Target, the bacterial Killer protein: MIKSFKHKGLRKFFETGSVSGIQPGHKQKLRIRLIALDTATCIEDMNTPGWRLHSLKGDRQGLWAIDVNRNWRIVFEFKDGNAYIVDYEDYH

Starting nanobody (VHH): QLQLVESGGGLVQAGGSMRLSCAASGSVSRYAVGWHRQAPGKQRELVAAILYGITYYDDSVKGRFTISRDNTKNTVYLQMNSLKVEDTAVYYCARSPDSSTEETYWGQGTQVTVSS

A model of the two together, with the target as the first chain:
Amino acid sequence: MIKSFKHKGLRKFFETGSVSGIQPGHKQKLRIRLIALDTATCIEDMNTPGWRLHSLKGDRQGLWAIDVNRNWRIVFEFKDGNAYIVDYEDYH
Amino acid sequence: QLQLVESGGGLVQAGGSMRLSCAASGSVSRYAVGWHRQAPGKQRELVAAILYGITYYDDSVKGRFTISRDNTKNTVYLQMNSLKVEDTAVYYCARSPDSSTEETYWGQGTQVTVSS
Repeated sequence: MIKSFKHKGLRKFFETGSVSGIQPGHKQKLRIRLIALDTATCIEDMNTPGWRLHSLKGDRQGLWAIDVNRNWRIVFEFKDGNAYIVDYEDYH
Repeated sequence: QLQLVESGGGLVQAGGSMRLSCAASGSVSRYAVGWHRQAPGKQRELVAAILYGITYYDDSVKGRFTISRDNTKNTVYLQMNSLKVEDTAVYYCARSPDSSTEETYWGQGTQVTVSS
């Protein structure tokens, strides 16, 4: 279950469907990835082909990432079936 | 290359039921598979999706539509009950790609027309 967001535009999209704070062309990809994250019970539930699930290192240790496309990703903390500080960033 | 073929569309009276099928030429078991619809003059919208045992429904279809998957047949279904005129659209099956650099695989679409 998603418990918190870092990205305000992504939170608004998840809660209301508004695309004003996200890239509109990512709408469908973000919807499916967020639903999967909200319903995931373990981190392996996020291990879908093309999403390249991986943990971050260094200053971002303890965070996970999945791809939205070649340039954008979702970053989150995952603990005991819950997702925290869910973020959405340009990864270049 | 993966092919997706939708079938089961047609004309139905309001309040009726219809089942759409999406036959895939390859695996669907580990991928997100969605049904999208596009009404005349509207943007294509996600209606329902399945990923493993996880299902999503747009609020406009919750309680009326059910998505399911038969992995042995590489087929995804959309059972549509209590159909409304507002459900009239071309329905497309889509599967997530193998890589974040690839495009979504789309079917050709099947027309669903709900008459009052």

The site combines a helical face, where target Ile32, Ile35 and Ala36 lie among Lys29, Arg31 and Arg33, with the Asn47–Trp51 loop and the Asp67–Arg70 segment. The starting binder meets the helix with its framework and CDR2, the loop with all three CDRs, and the last segment with CDR3. Numbering is sequential along each chain and follows no antibody scheme. Nothing is measured here; all structures and effects on binding are computed predictions. Each trial is compared with the parent, the best design so far.

## Trial 1: S96E

When S96E is modeled, the complex is greatly stabilized. Ser96 in CDR3 has no steady partner, whereas Glu96 forms a salt bridge with target Arg33 and a hydrogen bond to target Trp51. The longer, acidic side chain apparently reaches donors that serine cannot. The edit is carried forward.

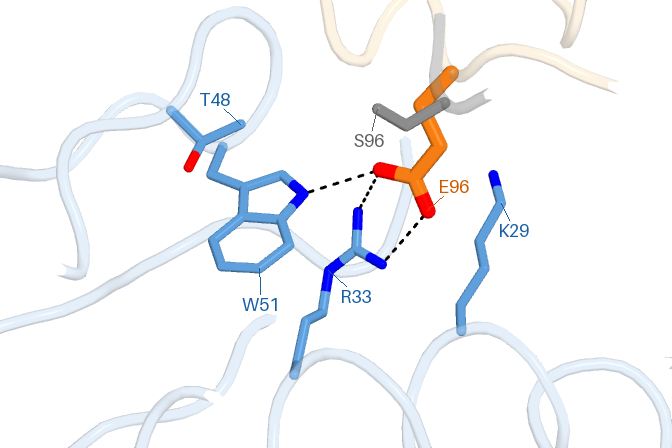
S96E with target Lys29, Arg33, Thr48 and Trp51; close-ups show the old side chain gray, the new one orange and target residues blue. Dashes in these pictures mark polar contacts in a single prediction; the text goes by what most predictions agree on, which may be fewer bonds.

## Trial 2: S99N

For the S99N variant, predicted binding strength holds about steady. Either side chain at this CDR3 position only grazes target Gly50, so little is at stake, and the parent stays.

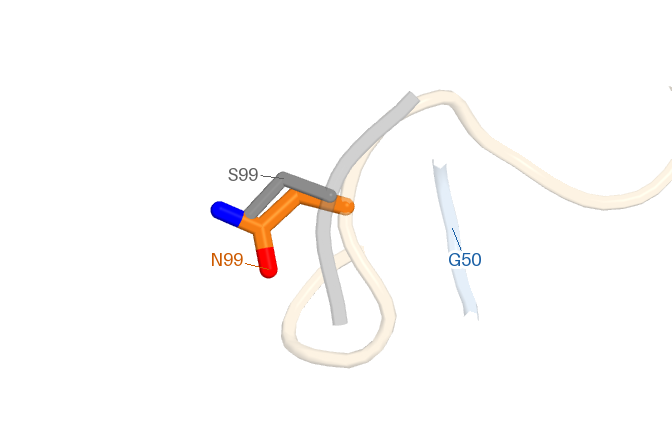
S99N beside target Gly50.

## Trial 3: E96A

By the model's reckoning, E96A gives a far weaker binder than the parent. Alanine lacks the carboxylate that engages target Arg33 and Trp51, and no reliable pose emerges, suggesting that Glu96 anchors CDR3.

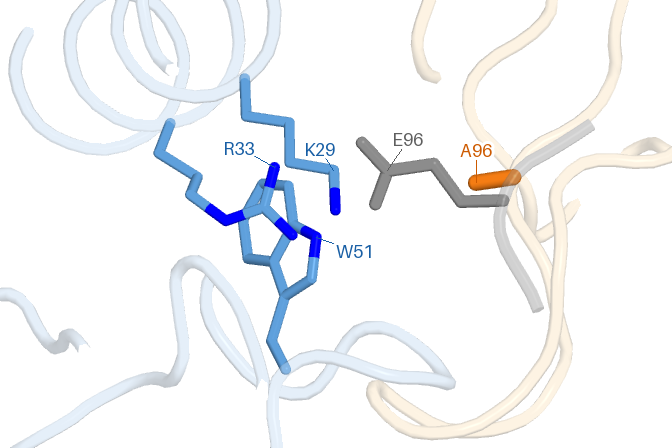
E96A with target Lys29, Arg33 and Trp51.

## Trial 4: Y31L

When Y31L is modeled, the complex is destabilized. Tyr31 in CDR1 rests against target Pro49, but leucine finds no lasting contact and the pose shifts. Aromatic rings stack well on proline, which may explain the preference.

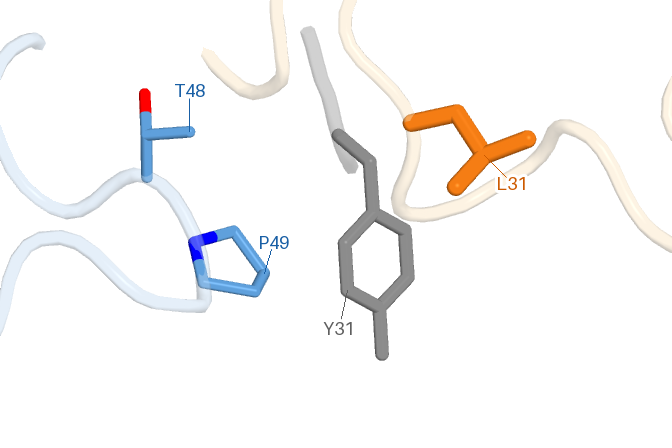
Y31L near target Thr48 and Pro49.

## Trial 5: A49Y/D98I

For A49Y/D98I, computed binding strength shrinks sharply. In CDR2, Ala49 touches target Ile32; tyrosine keeps that contact, reaches target Ile35 and hydrogen-bonds to the helix backbone. In CDR3, Ile98 retains aspartate's backbone bond to target Gly50. These contacts do not explain the loss, and neither edit can be blamed alone.

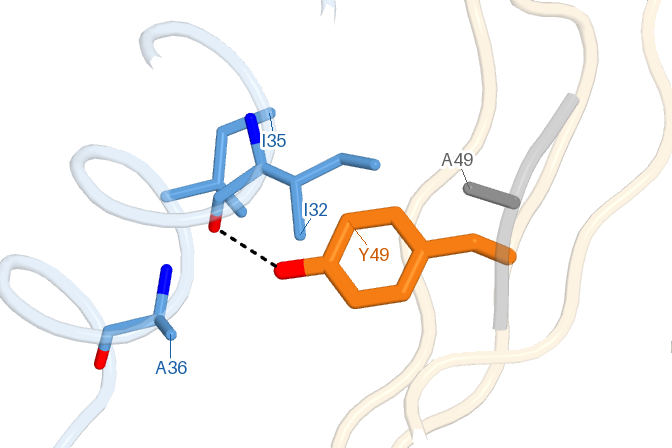
A49Y with target Ile32, Ile35 and Ala36.

## Trial 6: A32V

The model rates A32V a stronger binder than the parent. Ala32 in CDR1 contacts only target Ile32, while valine also meets target Trp51. The added methyl groups probably fill hydrophobic space between helix and loop. Val32 joins the parent.

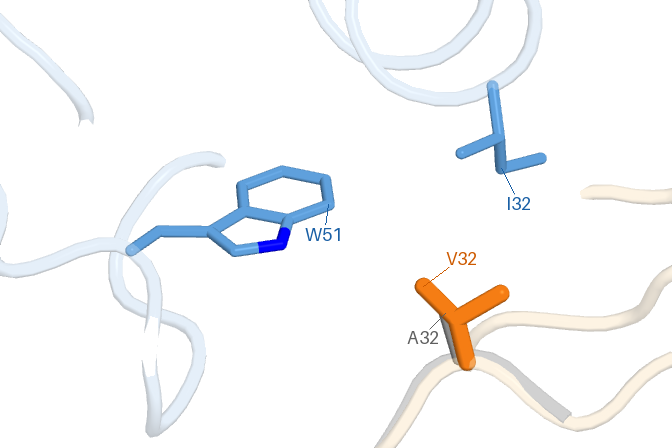
A32V with target Ile32 and Trp51.

## Trial 7: T101D

When T101D is modeled, the complex is essentially unaffected. Thr101 in CDR3 lies against target Arg70, which aspartate only brushes. Despite the opposite charges, no salt bridge forms, and threonine stays.

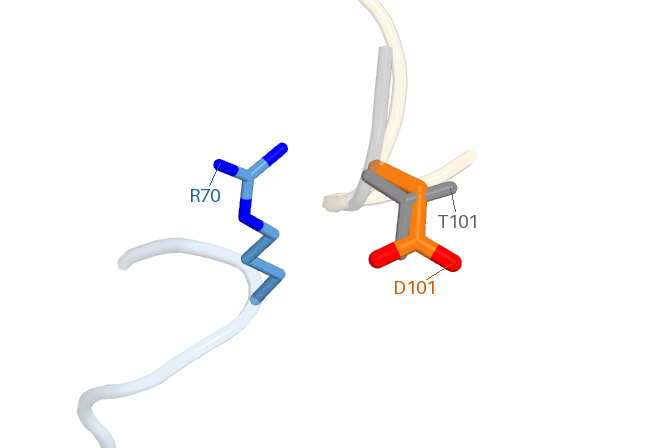
T101D beside target Arg70.

## Trial 8: E96D

For E96D, predicted binding strength falls. Aspartate keeps the charge but is one methylene shorter, and the bonds to target Arg33 and Trp51 fade to marginal contact. Reach therefore seems to matter alongside charge.

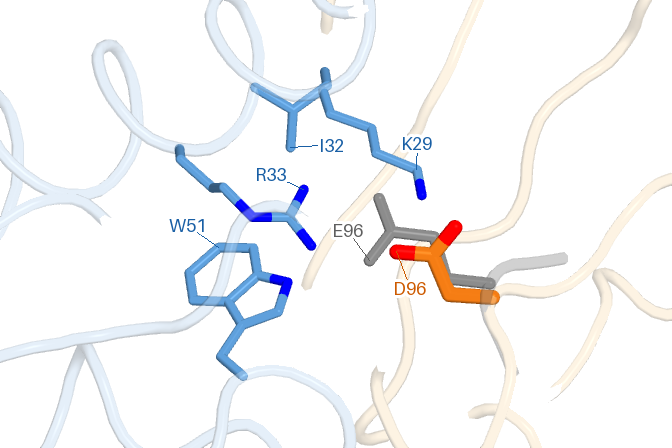
E96D with target Lys29, Ile32, Arg33 and Trp51.

## Trial 9: R30N/D98V

By the model's reckoning, R30N/D98V binds far more weakly than the parent. Asn30 in CDR1 contacts target Pro49 as arginine does, and Val98 preserves the backbone bond to target Gly50, leaving the loss unexplained. As in trial 5, a branched hydrophobic residue replaces binder Asp98, but neither trial isolates that change.

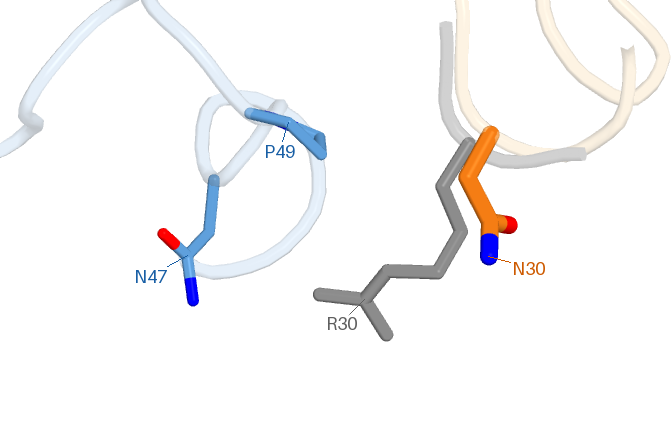
R30N near target Asn47 and Pro49.

## Trial 10: S100Q/T104D

When S100Q/T104D is modeled, the complex is stabilized. Gln100 trades serine's hydrogen bond to target Asp67 for bonds to target Lys29, Arg33 and the Gly50 backbone, while lying along target Asp67–Asn69. Asp104 forms a salt bridge with target Lys29, where threonine has no steady contact. Both CDR3 edits plausibly suit the basic side of the helix, and they are carried forward together.

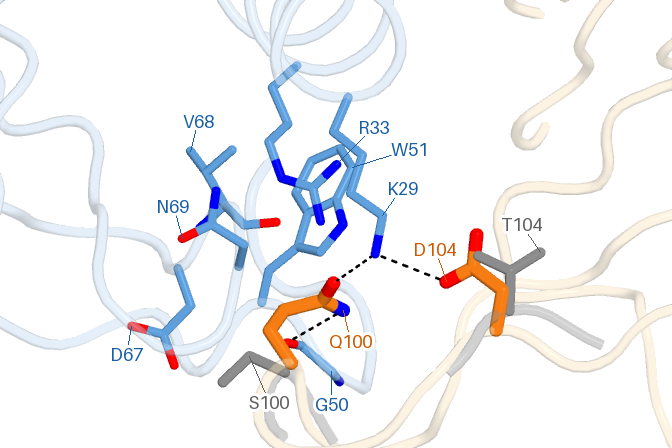
S100Q/T104D with target Lys29, Arg33, Gly50, Trp51 and Asp67–Asn69.

## Trial 11: Y52K

For Y52K, predicted binding strength grows. Tyr52 in CDR2 skims target Asn47, Thr48 and Pro49; lysine just reaches target Asp45 and Asn47. Attraction to the aspartate may help, though such faint contacts cannot establish the cause. Lys52 enters the parent.

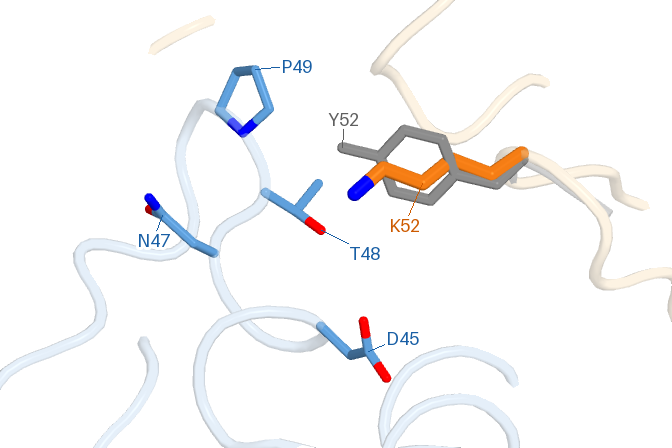
Y52K with target Asp45 and Asn47–Pro49.

## Trial 12: D104Q

The model rates D104Q a weaker binder than the parent. Neutral glutamine loses the salt bridge to target Lys29, and binder Gln100 loses its bonds to target Lys29 and Gly50. Binder Ser99 gains hydrogen bonds without making up the difference. Asp104 thus appears to contribute in its own right, perhaps partly by positioning CDR3.

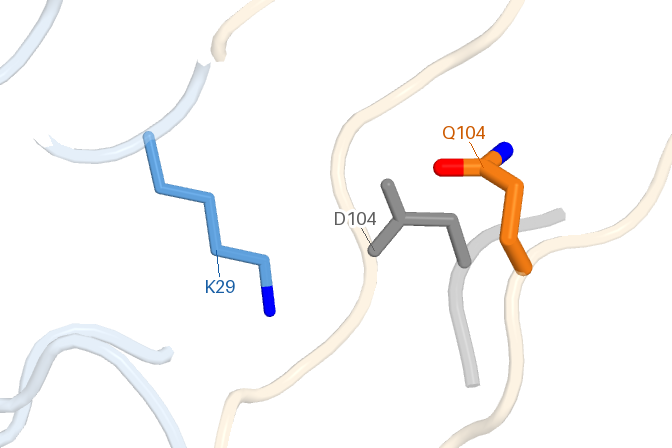
D104Q beside target Lys29.

## Trial 13: E96F

When E96F is modeled, the complex is severely destabilized. Phenylalanine settles against target Ile32 in a shifted pose, forfeiting glutamate's bonds to target Arg33 and Trp51, and binder Gln100 loses part of its network. Hydrophobic contact seems a poor substitute for the polar anchor.

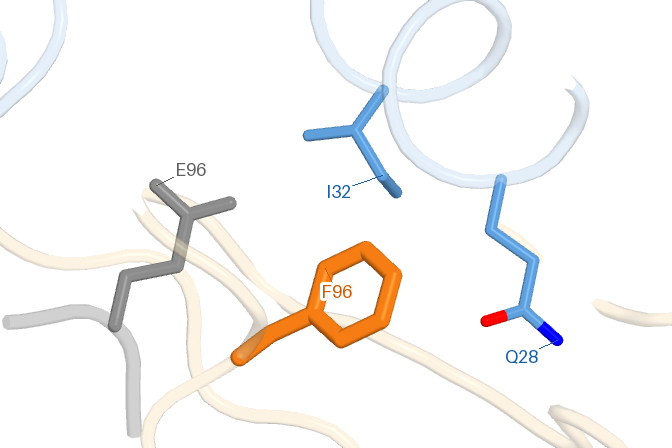
E96F with target Gln28 and Ile32, the old binder overlaid on the new pose.

## Trial 14: D98N

For D98N, computed binding strength persists at about the parent's level. Asp98 in this parent only skirts target Pro49 and Gly50, while asparagine makes a backbone bond with that glycine. The charge appears dispensable when a similar polar side chain remains. The parent is unchanged.

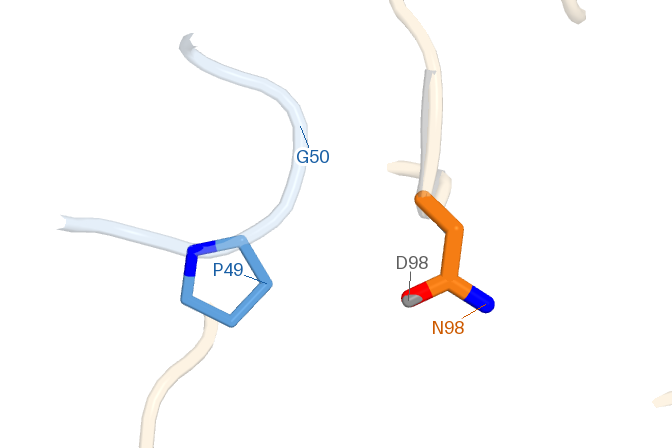
D98N near target Pro49 and Gly50.

## Trial 15: E96D/S99L

By the model's reckoning, E96D/S99L is a far weaker binder than the parent. Asp96 loses the bonds to target Arg33 and Trp51, Leu99 gives up serine's light touch on target Gly50, and the pose shifts. E96D is unfavorable alone in trial 8, but the parent differs here, so leucine's share is uncertain.

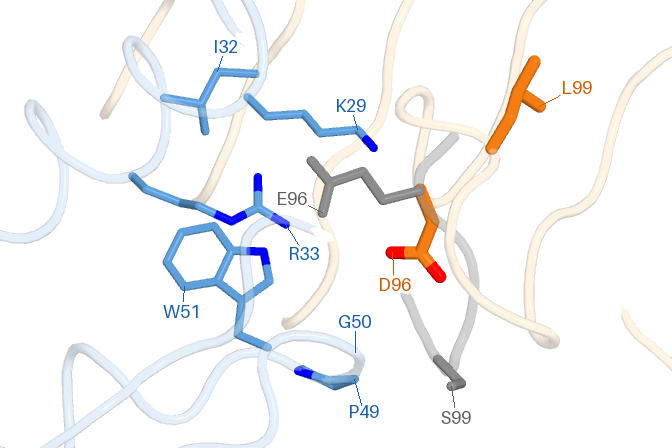
E96D/S99L with target Lys29, Ile32, Arg33 and Pro49–Trp51.

## Trial 16: P97L/Q100V

When P97L/Q100V is modeled, the complex is destabilized. Like proline, Leu97 in CDR3 makes only glancing contact. Val100 still lies against target Asp67 and Asn69 but cannot supply glutamine's side-chain hydrogen bonds. Their loss is a plausible cause, although removing proline may also loosen the loop.

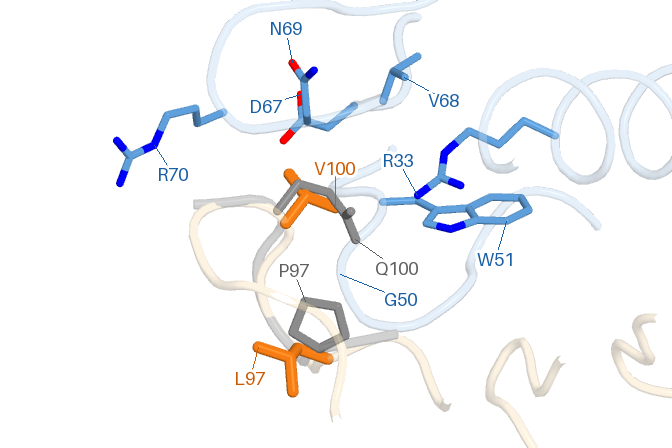
P97L/Q100V with target Arg33, Gly50, Trp51 and Asp67–Arg70.

## Trial 17: L51F/Q100R

For L51F/Q100R, predicted binding strength drops steeply. In CDR2, Phe51 exchanges leucine's contact with target Trp51 for target Ile32 and Ala36, and binder Ile54 loses part of its hold on the helix. Arg100 gains a salt bridge with target Asp67, but sheds glutamine's bonds to target Lys29, Arg33 and Gly50 and approaches the like-charged target Arg52. Disturbed packing, lost bonds and repulsion could each contribute.

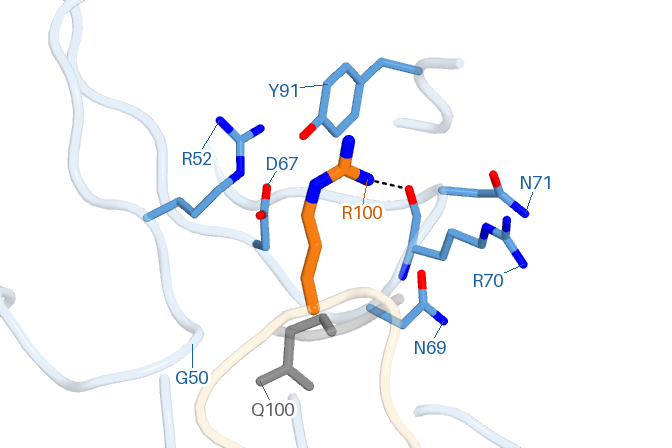
Q100R with target residues including Gly50, Arg52, Asp67 and Arg70.

## What the target asks of a binder

The best design carries A32V/Y52K/S96E/S100Q/T104D and is predicted to bind far more strongly than the start.

Final sequence: QLQLVESGGGLVQAGGSMRLSCAASGSVSRYVVGWHRQAPGKQRELVAAILKGITYYDDSVKGRFTISRDNTKNTVYLQMNSLKVEDTAVYYCAREPDSQTEEDYWGQGTQVTVSS

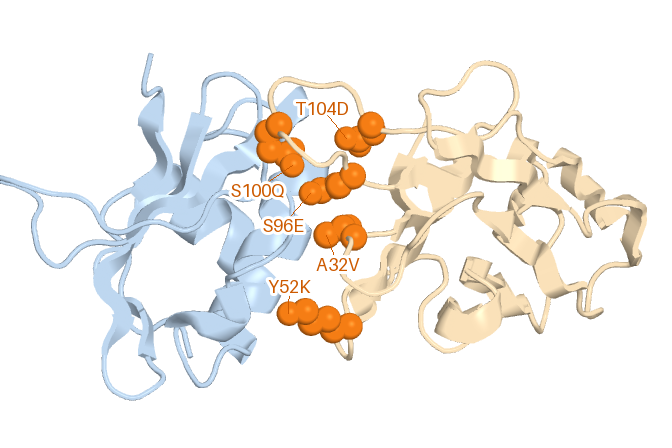
The final complex, with the target pale blue, the binder pale orange and side chains that differ from the start as orange spheres.

The predictions favor an acidic, polar CDR3 facing the basic side of the helix. Binder position 96 is the clearest case: glutamate reaches target Arg33 and Trp51, and serine, alanine, aspartate and phenylalanine all fare worse. Binder Asp104 supplies a charge for target Lys29. Position 100 appears to suit glutamine, a long, neutral hydrogen-bonding residue, although it is only ever edited alongside another position.

Around this core, the model prefers a compact hydrophobic valine at binder position 32 against target Ile32 and Trp51, an aromatic ring at 31 against target Pro49, and lysine over tyrosine at 52. Binder Leu51, Ile54 and Tyr56 complete the packing, while positions 98, 99 and 101 tolerate the small polar replacements tried.

The predictions argue against shortening binder Glu96, neutralizing it or Asp104, and removing the ring of Tyr31. More tentatively, since the evidence comes from paired edits, they disfavor aromatic bulk at binder positions 49 and 51, branched hydrophobic residues at 98, and valine or arginine at 100.